The target is alkyl hydroperoxide reductase from Paenibacillus alba.

Target sequence: MKSQLIKDTGPEKGEEILTQTFRSYDGNDIELNFASNGATLICLSLYCSHCVDLLPQISVIREQSGLEVYLFIDGDKEDLVELSEYFQWDFSLILLSIDQMFSCFQVSHHPFVIVVDGYGIVKSKGIIYNAEDFIKLTQMTEVV

Starting minibinder: NTPEQEAQKERAKELIWELLFIALQTYEEIAARVSEEGAEEPKEEYKKIFRAGMALLKEVKAQ

The two are predicted to dock like this:
Amino acid sequence: MKSQLIKDTGPEKGEEILTQTFRSYDGNDIELNFASNGATLICLSLYCSHCVDLLPQISVIREQSGLEVYLFIDGDKEDLVELSEYFQWDFSLILLSIDQMFSCFQVSHHPFVIVVDGYGIVKSKGIIYNAEDFIKLTQMTEVV
Amino acid sequence: NTPEQEAQKERAKELIWELLFIALQTYEEIAARVSEEGAEEPKEEYKKIFRAGMALLKEVKAQ
Repeated sequence: MKSQLIKDTGPEKGEEILTQTFRSYDGNDIELNFASNGATLICLSLYCSHCVDLLPQISVIREQSGLEVYLFIDGDKEDLVELSEYFQWDFSLILLSIDQMFSCFQVSHHPFVIVVDGYGIVKSKGIIYNAEDFIKLTQMTEVV
Repeated sequence: NTPEQEAQKERAKELIWELLFIALQTYEEIAARVSEEGAEEPKEEYKKIFRAGMALLKEVKAQ
């Protein structure tokens, strides 16, 4: 069996994620800004039990990476407000539909993570279910 | 609250998250079967489960 059967979604490693502007869940504009450090993009749906299970670990993922987090959630605005208040998230939170996650980032499986460098170049991507999966995902980049 | 009371709150929140995950996962399995047998909009019940879990978490946090 060759490993060529590509069932992974999301952007290809080495592809550039272009800077673009999104509407924050609370109505402000958010521009993706990768600065000198890069960023972690996280795509979730509240209609996904594994995504809901990941929610308490998003802050841990941010602390472990040391990168800015852009959290994209498919759901109702009211639920995003409640989640942000409950967890006291201080990173970018964007209401984005499943269809928009596919058109913007080619993401069709969730929970999905994309790690980019300061130039927006994809270094790691994939499905994660917890913070330990995130560590494994980012360690694979260092092996190359 | 005392340190012991705060520890109890944290354990309660962890349990509620675990139960919420199990409930949502179970509902997903049921909804998938119903969708195969007929067209329905199962998301409203899913939202009710999610919101019930959030309401409990908020009550525990407020104690």

Every structure and outcome described here comes from prediction, and none has been measured.

## Positions 1 and 21

The binder's Asn1, in a loop, has no steady contact, while Phe21, in its first helix, rests on the target's Ser49, His50 and Asp53. What does N1Q+F21K do?

The candidate ranks below the template, meaning the best design so far. Gln1 is similarly unengaged and Lys21 touches only Asp53, though the binder's Gln25 now meets Ser49. Losing the ring's broad surface may be the cost, but neither replacement is tested alone.

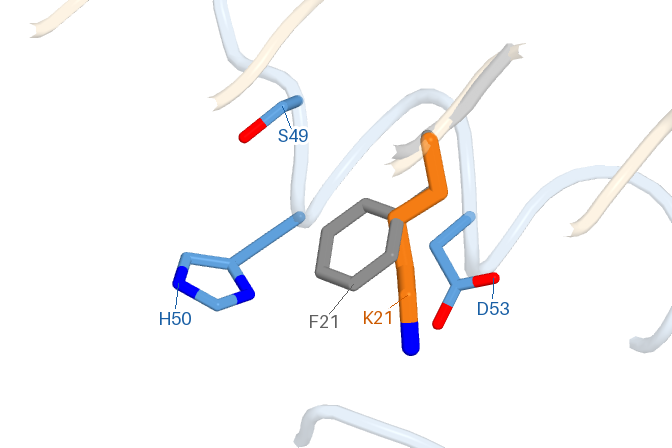
F21K beside the target's Ser49, His50 and Asp53, with the old side chain gray, the new one orange and target residues blue. Throughout, dashed lines are the polar contacts of just the one model drawn; the text counts only contacts that most of the models share.

## Positions 51 and 57

In the binder's second helix, Arg51 forms salt bridges with the target's Asp76 and Asp79, and Leu57 lies against Tyr86. How does R51K+L57H fare?

Predicted affinity falls sharply. Lys51 keeps the bridges, and His57 touches Tyr86 and hydrogen-bonds to Glu82. The binder's first helix, however, loses contacts with Val52, Pro56 and His50, suggesting that a new hydrogen bond cannot make up for disturbed packing.

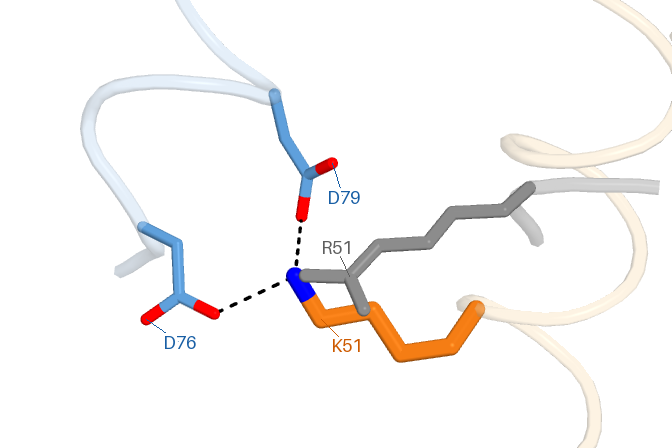
R51K with the target's Asp76 and Asp79.

## Position 57

The binder's Leu57 touches only the target's Tyr86. What happens when L57A trims it to a methyl group?

The candidate ranks higher and becomes the template. Ala57 still reaches Tyr86, and the binder's Trp17 gives up Leu55 to pack against and hydrogen-bond with that tyrosine. The smaller side chain probably leaves room for the two rings to meet.

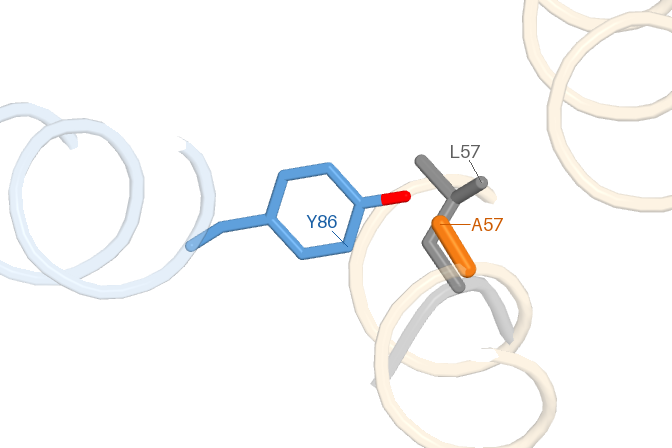
L57A next to the target's Tyr86.

## Position 21

F21Y adds a hydroxyl to the binder ring that covers the target's Ser49, His50 and Asp53. Does it matter?

The ranking is essentially unchanged, so the template stays. Tyr21 keeps those contacts and hydrogen-bonds to His50, a bond that may merely replace one with water.

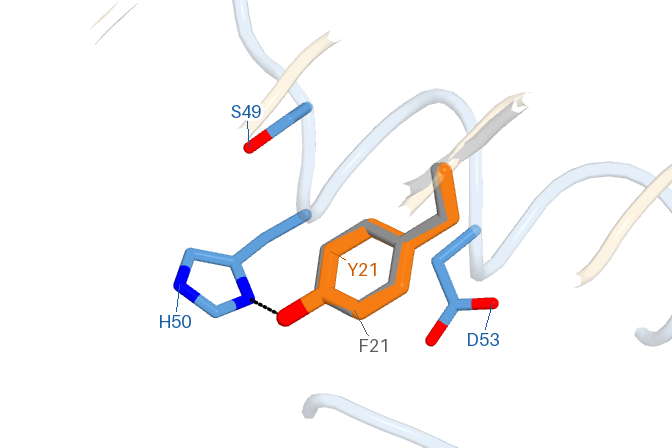
F21Y against the target's Ser49, His50 and Asp53.

## Positions 54 and 57

The binder's Met54 lies on the target's Leu83 and Tyr86, and Ala57 on Tyr86. What comes of enlarging both with M54Y+A57M?

The pair is computed to be strongly unfavorable. Tyr54 adds packing and a hydrogen bond to Glu82's backbone, and Met57 still touches Tyr86, but the binder's Trp17 loses that tyrosine altogether. Crowding from either replacement could be responsible.

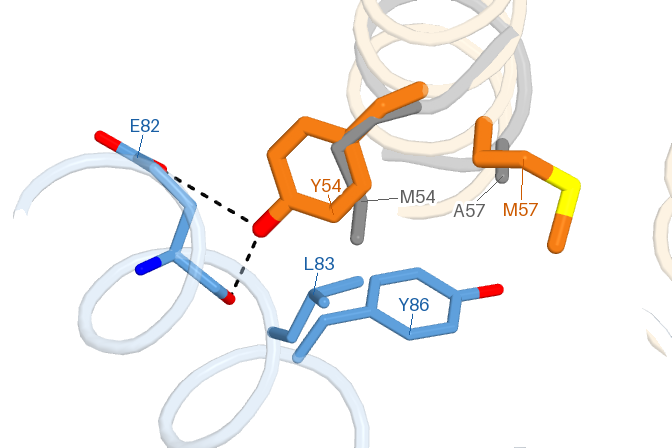
M54Y+A57M near the target's Glu82, Leu83 and Tyr86.

## Position 51

The binder's Arg51 pairs with the target's Asp76 and Asp79. How does the uncharged replacement R51M compare?

It scores below the template. Met51 finds no steady partner, although the binder's Lys47 picks up a bridge to Asp79. This acidic patch appears to favor a positive charge at 51.

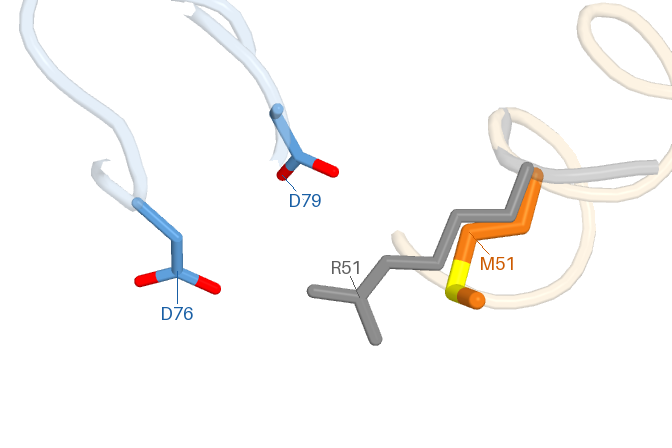
R51M facing the target's Asp76 and Asp79.

## Positions 21 and 51

The binder's Phe21 touches the target's Ser49, His50 and Asp53, and Arg51 bridges Asp76 and Asp79. What if F21E+R51E makes both acidic?

The candidate ranks far worse, and the prediction cannot place it reliably on the target. Each glutamate would face aspartate, making charge repulsion a likely cause.

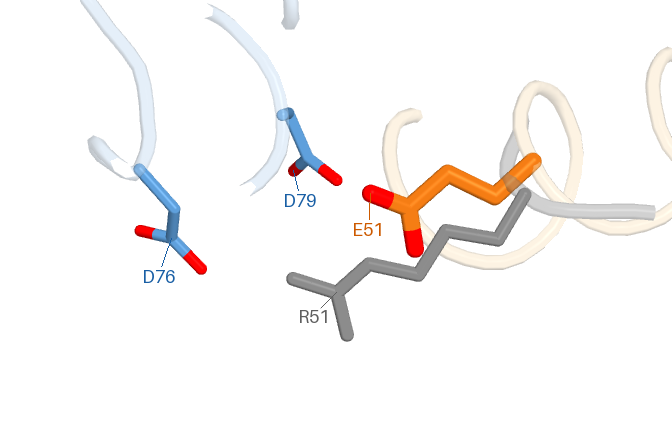
R51E laid onto the earlier design's pose, with the target's Asp76 and Asp79.

## Another pairing at 21 and 51

F21L+R51K keeps the binder greasy at the target's Ser49, His50 and Asp53, and positive at Asp76 and Asp79. Where does this rank?

It ranks lower. Lys51 retains the bridges, but Leu21 misses His50, and the binder's Trp17 trades its hydrogen bond to Tyr86 for one to Val52's backbone. Even conservative replacements seem to shift the fit, though their separate effects are unclear.

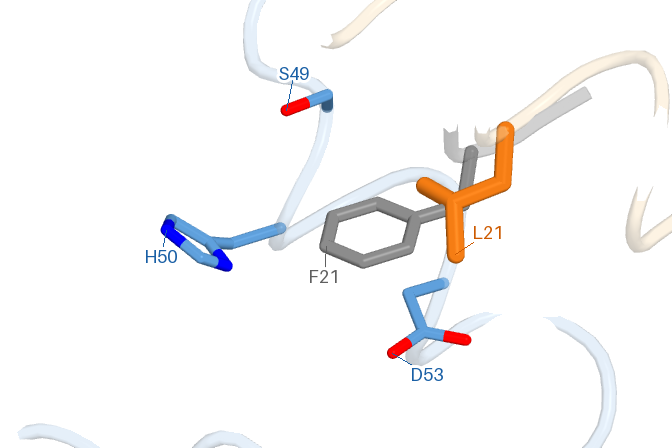
F21L beside the target's Ser49, His50 and Asp53.

## Positions 21 and 54

The binder's Phe21 still covers the target's Ser49, His50 and Asp53, while Met54 contacts Leu83 and Tyr86. What follows from F21K+M54L?

Predicted affinity rises, and both replacements enter the template. Lys21 now forms a salt bridge with Asp53, and Leu54 touches Glu82 as well as Leu83 and Tyr86. Charge pairing and the branched side chain's fit may both help. Since F21K also appeared in a lower-ranked candidate, lysine cannot take the credit alone.

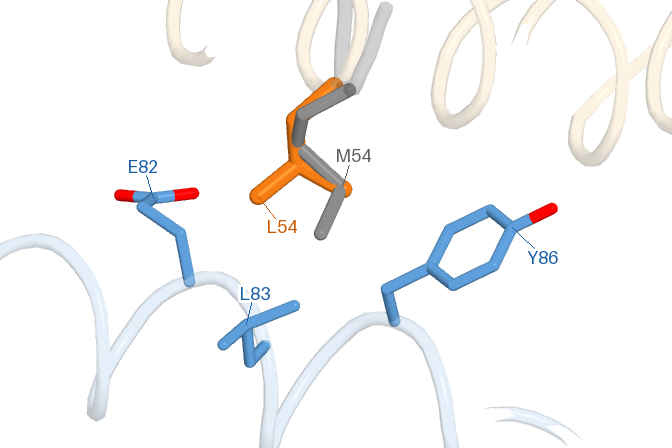
M54L among the target's Glu82, Leu83 and Tyr86.

## Position 25

Gln25, in the binder's first helix, only grazes the target's Ser49. What is the effect of the longer, charged Q25R?

The candidate scores far below the template. Arg25 hydrogen-bonds to His50, but the binder's Leu24 leaves Tyr47, Cys48 and Ser49. Reaching His50 may reposition the helix, though lost Leu24 contacts need not explain the drop.

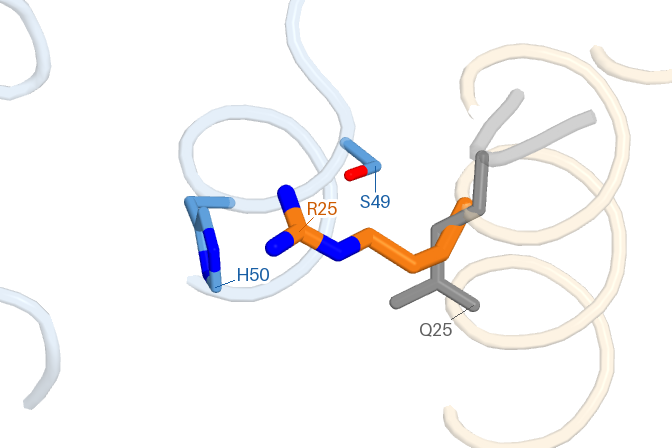
Q25R near the target's Ser49 and His50.

## Positions 21 and 57

The binder's Lys21 bridges the target's Asp53, and Ala57 touches Tyr86. How is K21Y+A57L received?

It ranks much lower. Tyr21 packs on Ser49, His50 and Asp53 and hydrogen-bonds to His50, but the salt bridge is gone. With leucine back on Tyr86, the binder's Trp17 loses its hydrogen bond there, consistent with a preference for a small residue at 57.

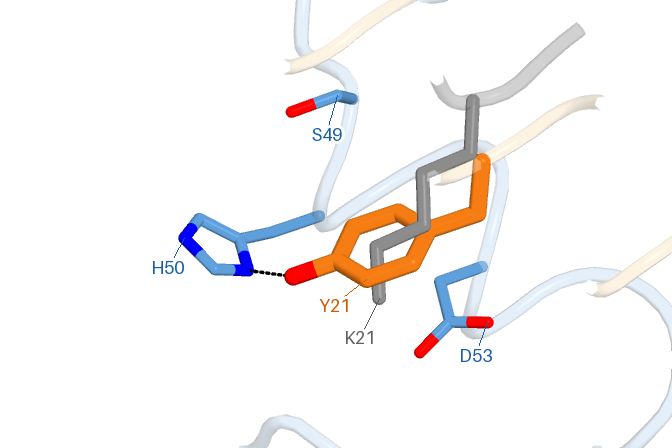
K21Y with the target's Ser49, His50 and Asp53.

## Revisiting position 51

The binder's Arg51 bridges the target's Asp76 and Asp79 and also lies against the latter. What does R51K do by itself?

The replacement is computed to be unfavorable. Lys51 preserves the bridges but loses the packing on Asp79. Charge is apparently only part of the job, and arginine's broad, flat tip may suit these carboxylates better.

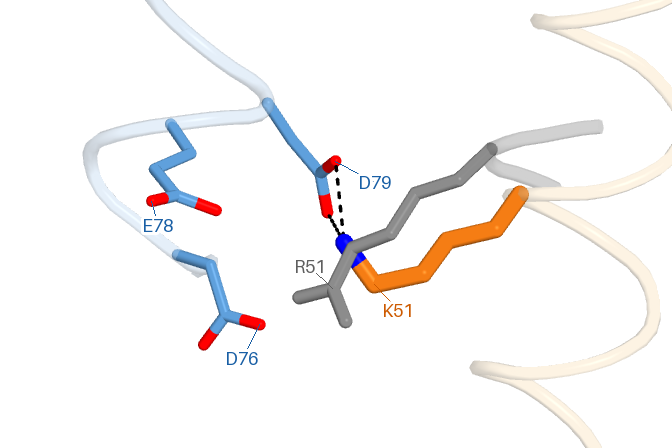
R51K beside the target's Asp76, Glu78 and Asp79.

## Positions 43 and 54

In the binder's second helix, Lys43 rests on the target's Tyr47, and Leu54 on Glu82, Leu83 and Tyr86. What results from K43D+L54G?

Predicted affinity falls steeply, and no dependable bound arrangement emerges. Aspartate offers little surface to a tyrosine ring, while glycine removes the packing side chain and tends to weaken helices. Either could contribute.

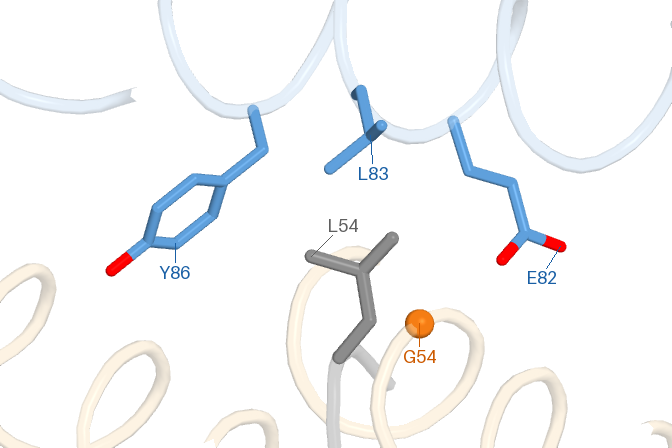
L54G at the target's Glu82, Leu83 and Tyr86.

## Positions 43 and 58

The binder's Lys43 contacts the target's Tyr47, while Lys58 bridges Glu82 and Glu85 and leans on Tyr86. How do the aromatic rings of K43Y+K58Y compare?

They score far below the template, with the binder's placement left uncertain. Tyrosine cannot reproduce Lys58's salt bridges, a plausible cause, although bulk at 43 may matter too.

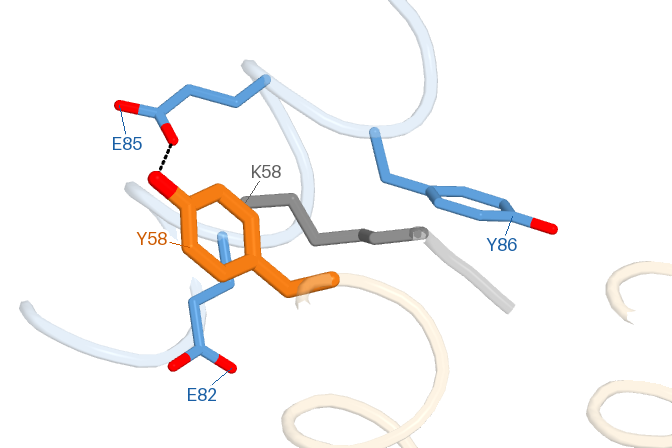
K58Y near the target's Glu82, Glu85 and Tyr86.

## Positions 25 and 54

The binder's Gln25 brushes the target's Ser49, and Leu54 meets Glu82, Leu83 and Tyr86. Where does Q25L+L54M land?

It ranks far worse. Leu25 settles on Ser49, while Met54 lacks the Glu82 contact. This hints that leucine fits better at 54, but the small contact changes hardly explain so large a drop.

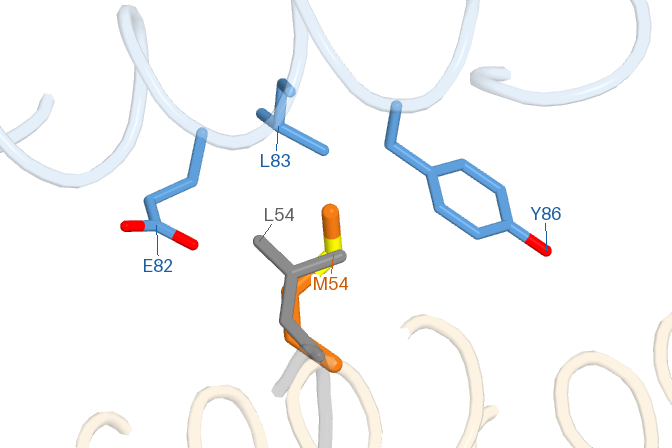
L54M with the target's Glu82, Leu83 and Tyr86.

## Positions 13 and 24

In the binder's first helix, Lys13 only skims the target's Tyr86, while Leu24 contacts Tyr47, Cys48, Ser49 and Val52. What does K13I+L24A bring?

The candidate scores above the template and replaces it. Ile13 remains marginal, and Ala24 touches only Ser49. The binder's Trp17 loses its hydrogen bond to Tyr86 but gains Leu55 and Pro56, and Lys21 reaches Ser49. Less bulk at 24 may let the helix settle, though Ile13 could also contribute.

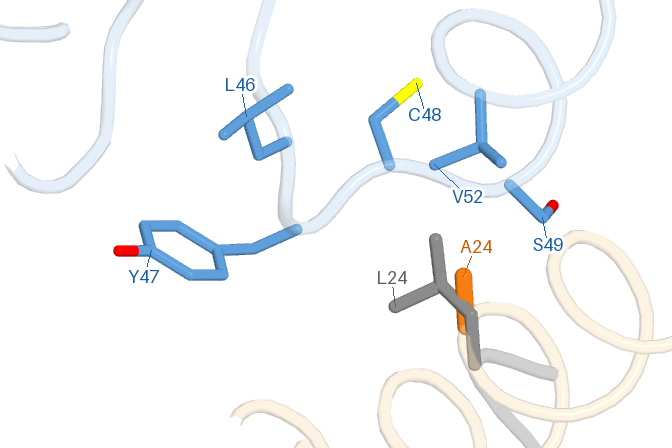
L24A beside the target's Leu46, Tyr47, Cys48, Ser49 and Val52.

## The resulting design

The best design overall carries K13I+F21K+L24A+M54L+L57A. It ranks far above the start, and its interface is predicted with confidence.

Final sequence: NTPEQEAQKERAIELIWELLKIAAQTYEEIAARVSEEGAEEPKEEYKKIFRAGLALAKEVKAQ

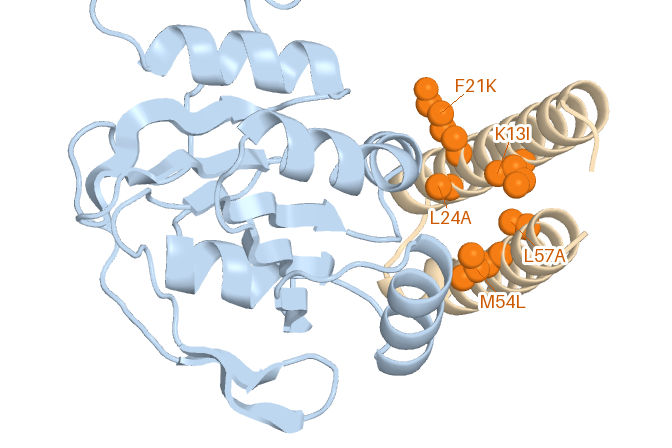
The whole final complex, with the target pale blue, the binder pale orange and side chains that differ from the start as orange spheres.

## What this target wants

The predictions favor a hydrophobic center. The binder's Trp17 and Phe50 cover the target's Val52, Leu55, Pro56, Leu83, Tyr86 and Phe87 between them, with Leu54 alongside on Leu83 and Tyr86. At the target's Leu46 to Ser49 stretch, the binder's Tyr27, Lys43, Tyr46 and Lys47 pack on Tyr47, while Glu28 hydrogen-bonds to Ser49. Apart from 43 and 54, these positions were never varied, so their roles rest on modelled contacts.

Around that center, the predictions favor positive binder side chains facing the target's acids: Arg51 at Asp76, Glu78 and Asp79, Lys47 at Asp76, Lys58 at Glu82 and Glu85, and, together with Leu54, Lys21 at Asp53. They also favor alanine at 57 and, alongside Ile13, at 24.

Candidates rank lower when they replace Arg51 or Gln25, put acids opposite acids, or add bulk near the target's Tyr86. They also do so with glycine at 54 or tyrosine at 58, each tested only with a replacement of Lys43. Extra hydrogen bonds alone do not raise predicted affinity here, and how the two helices sit appears to matter more.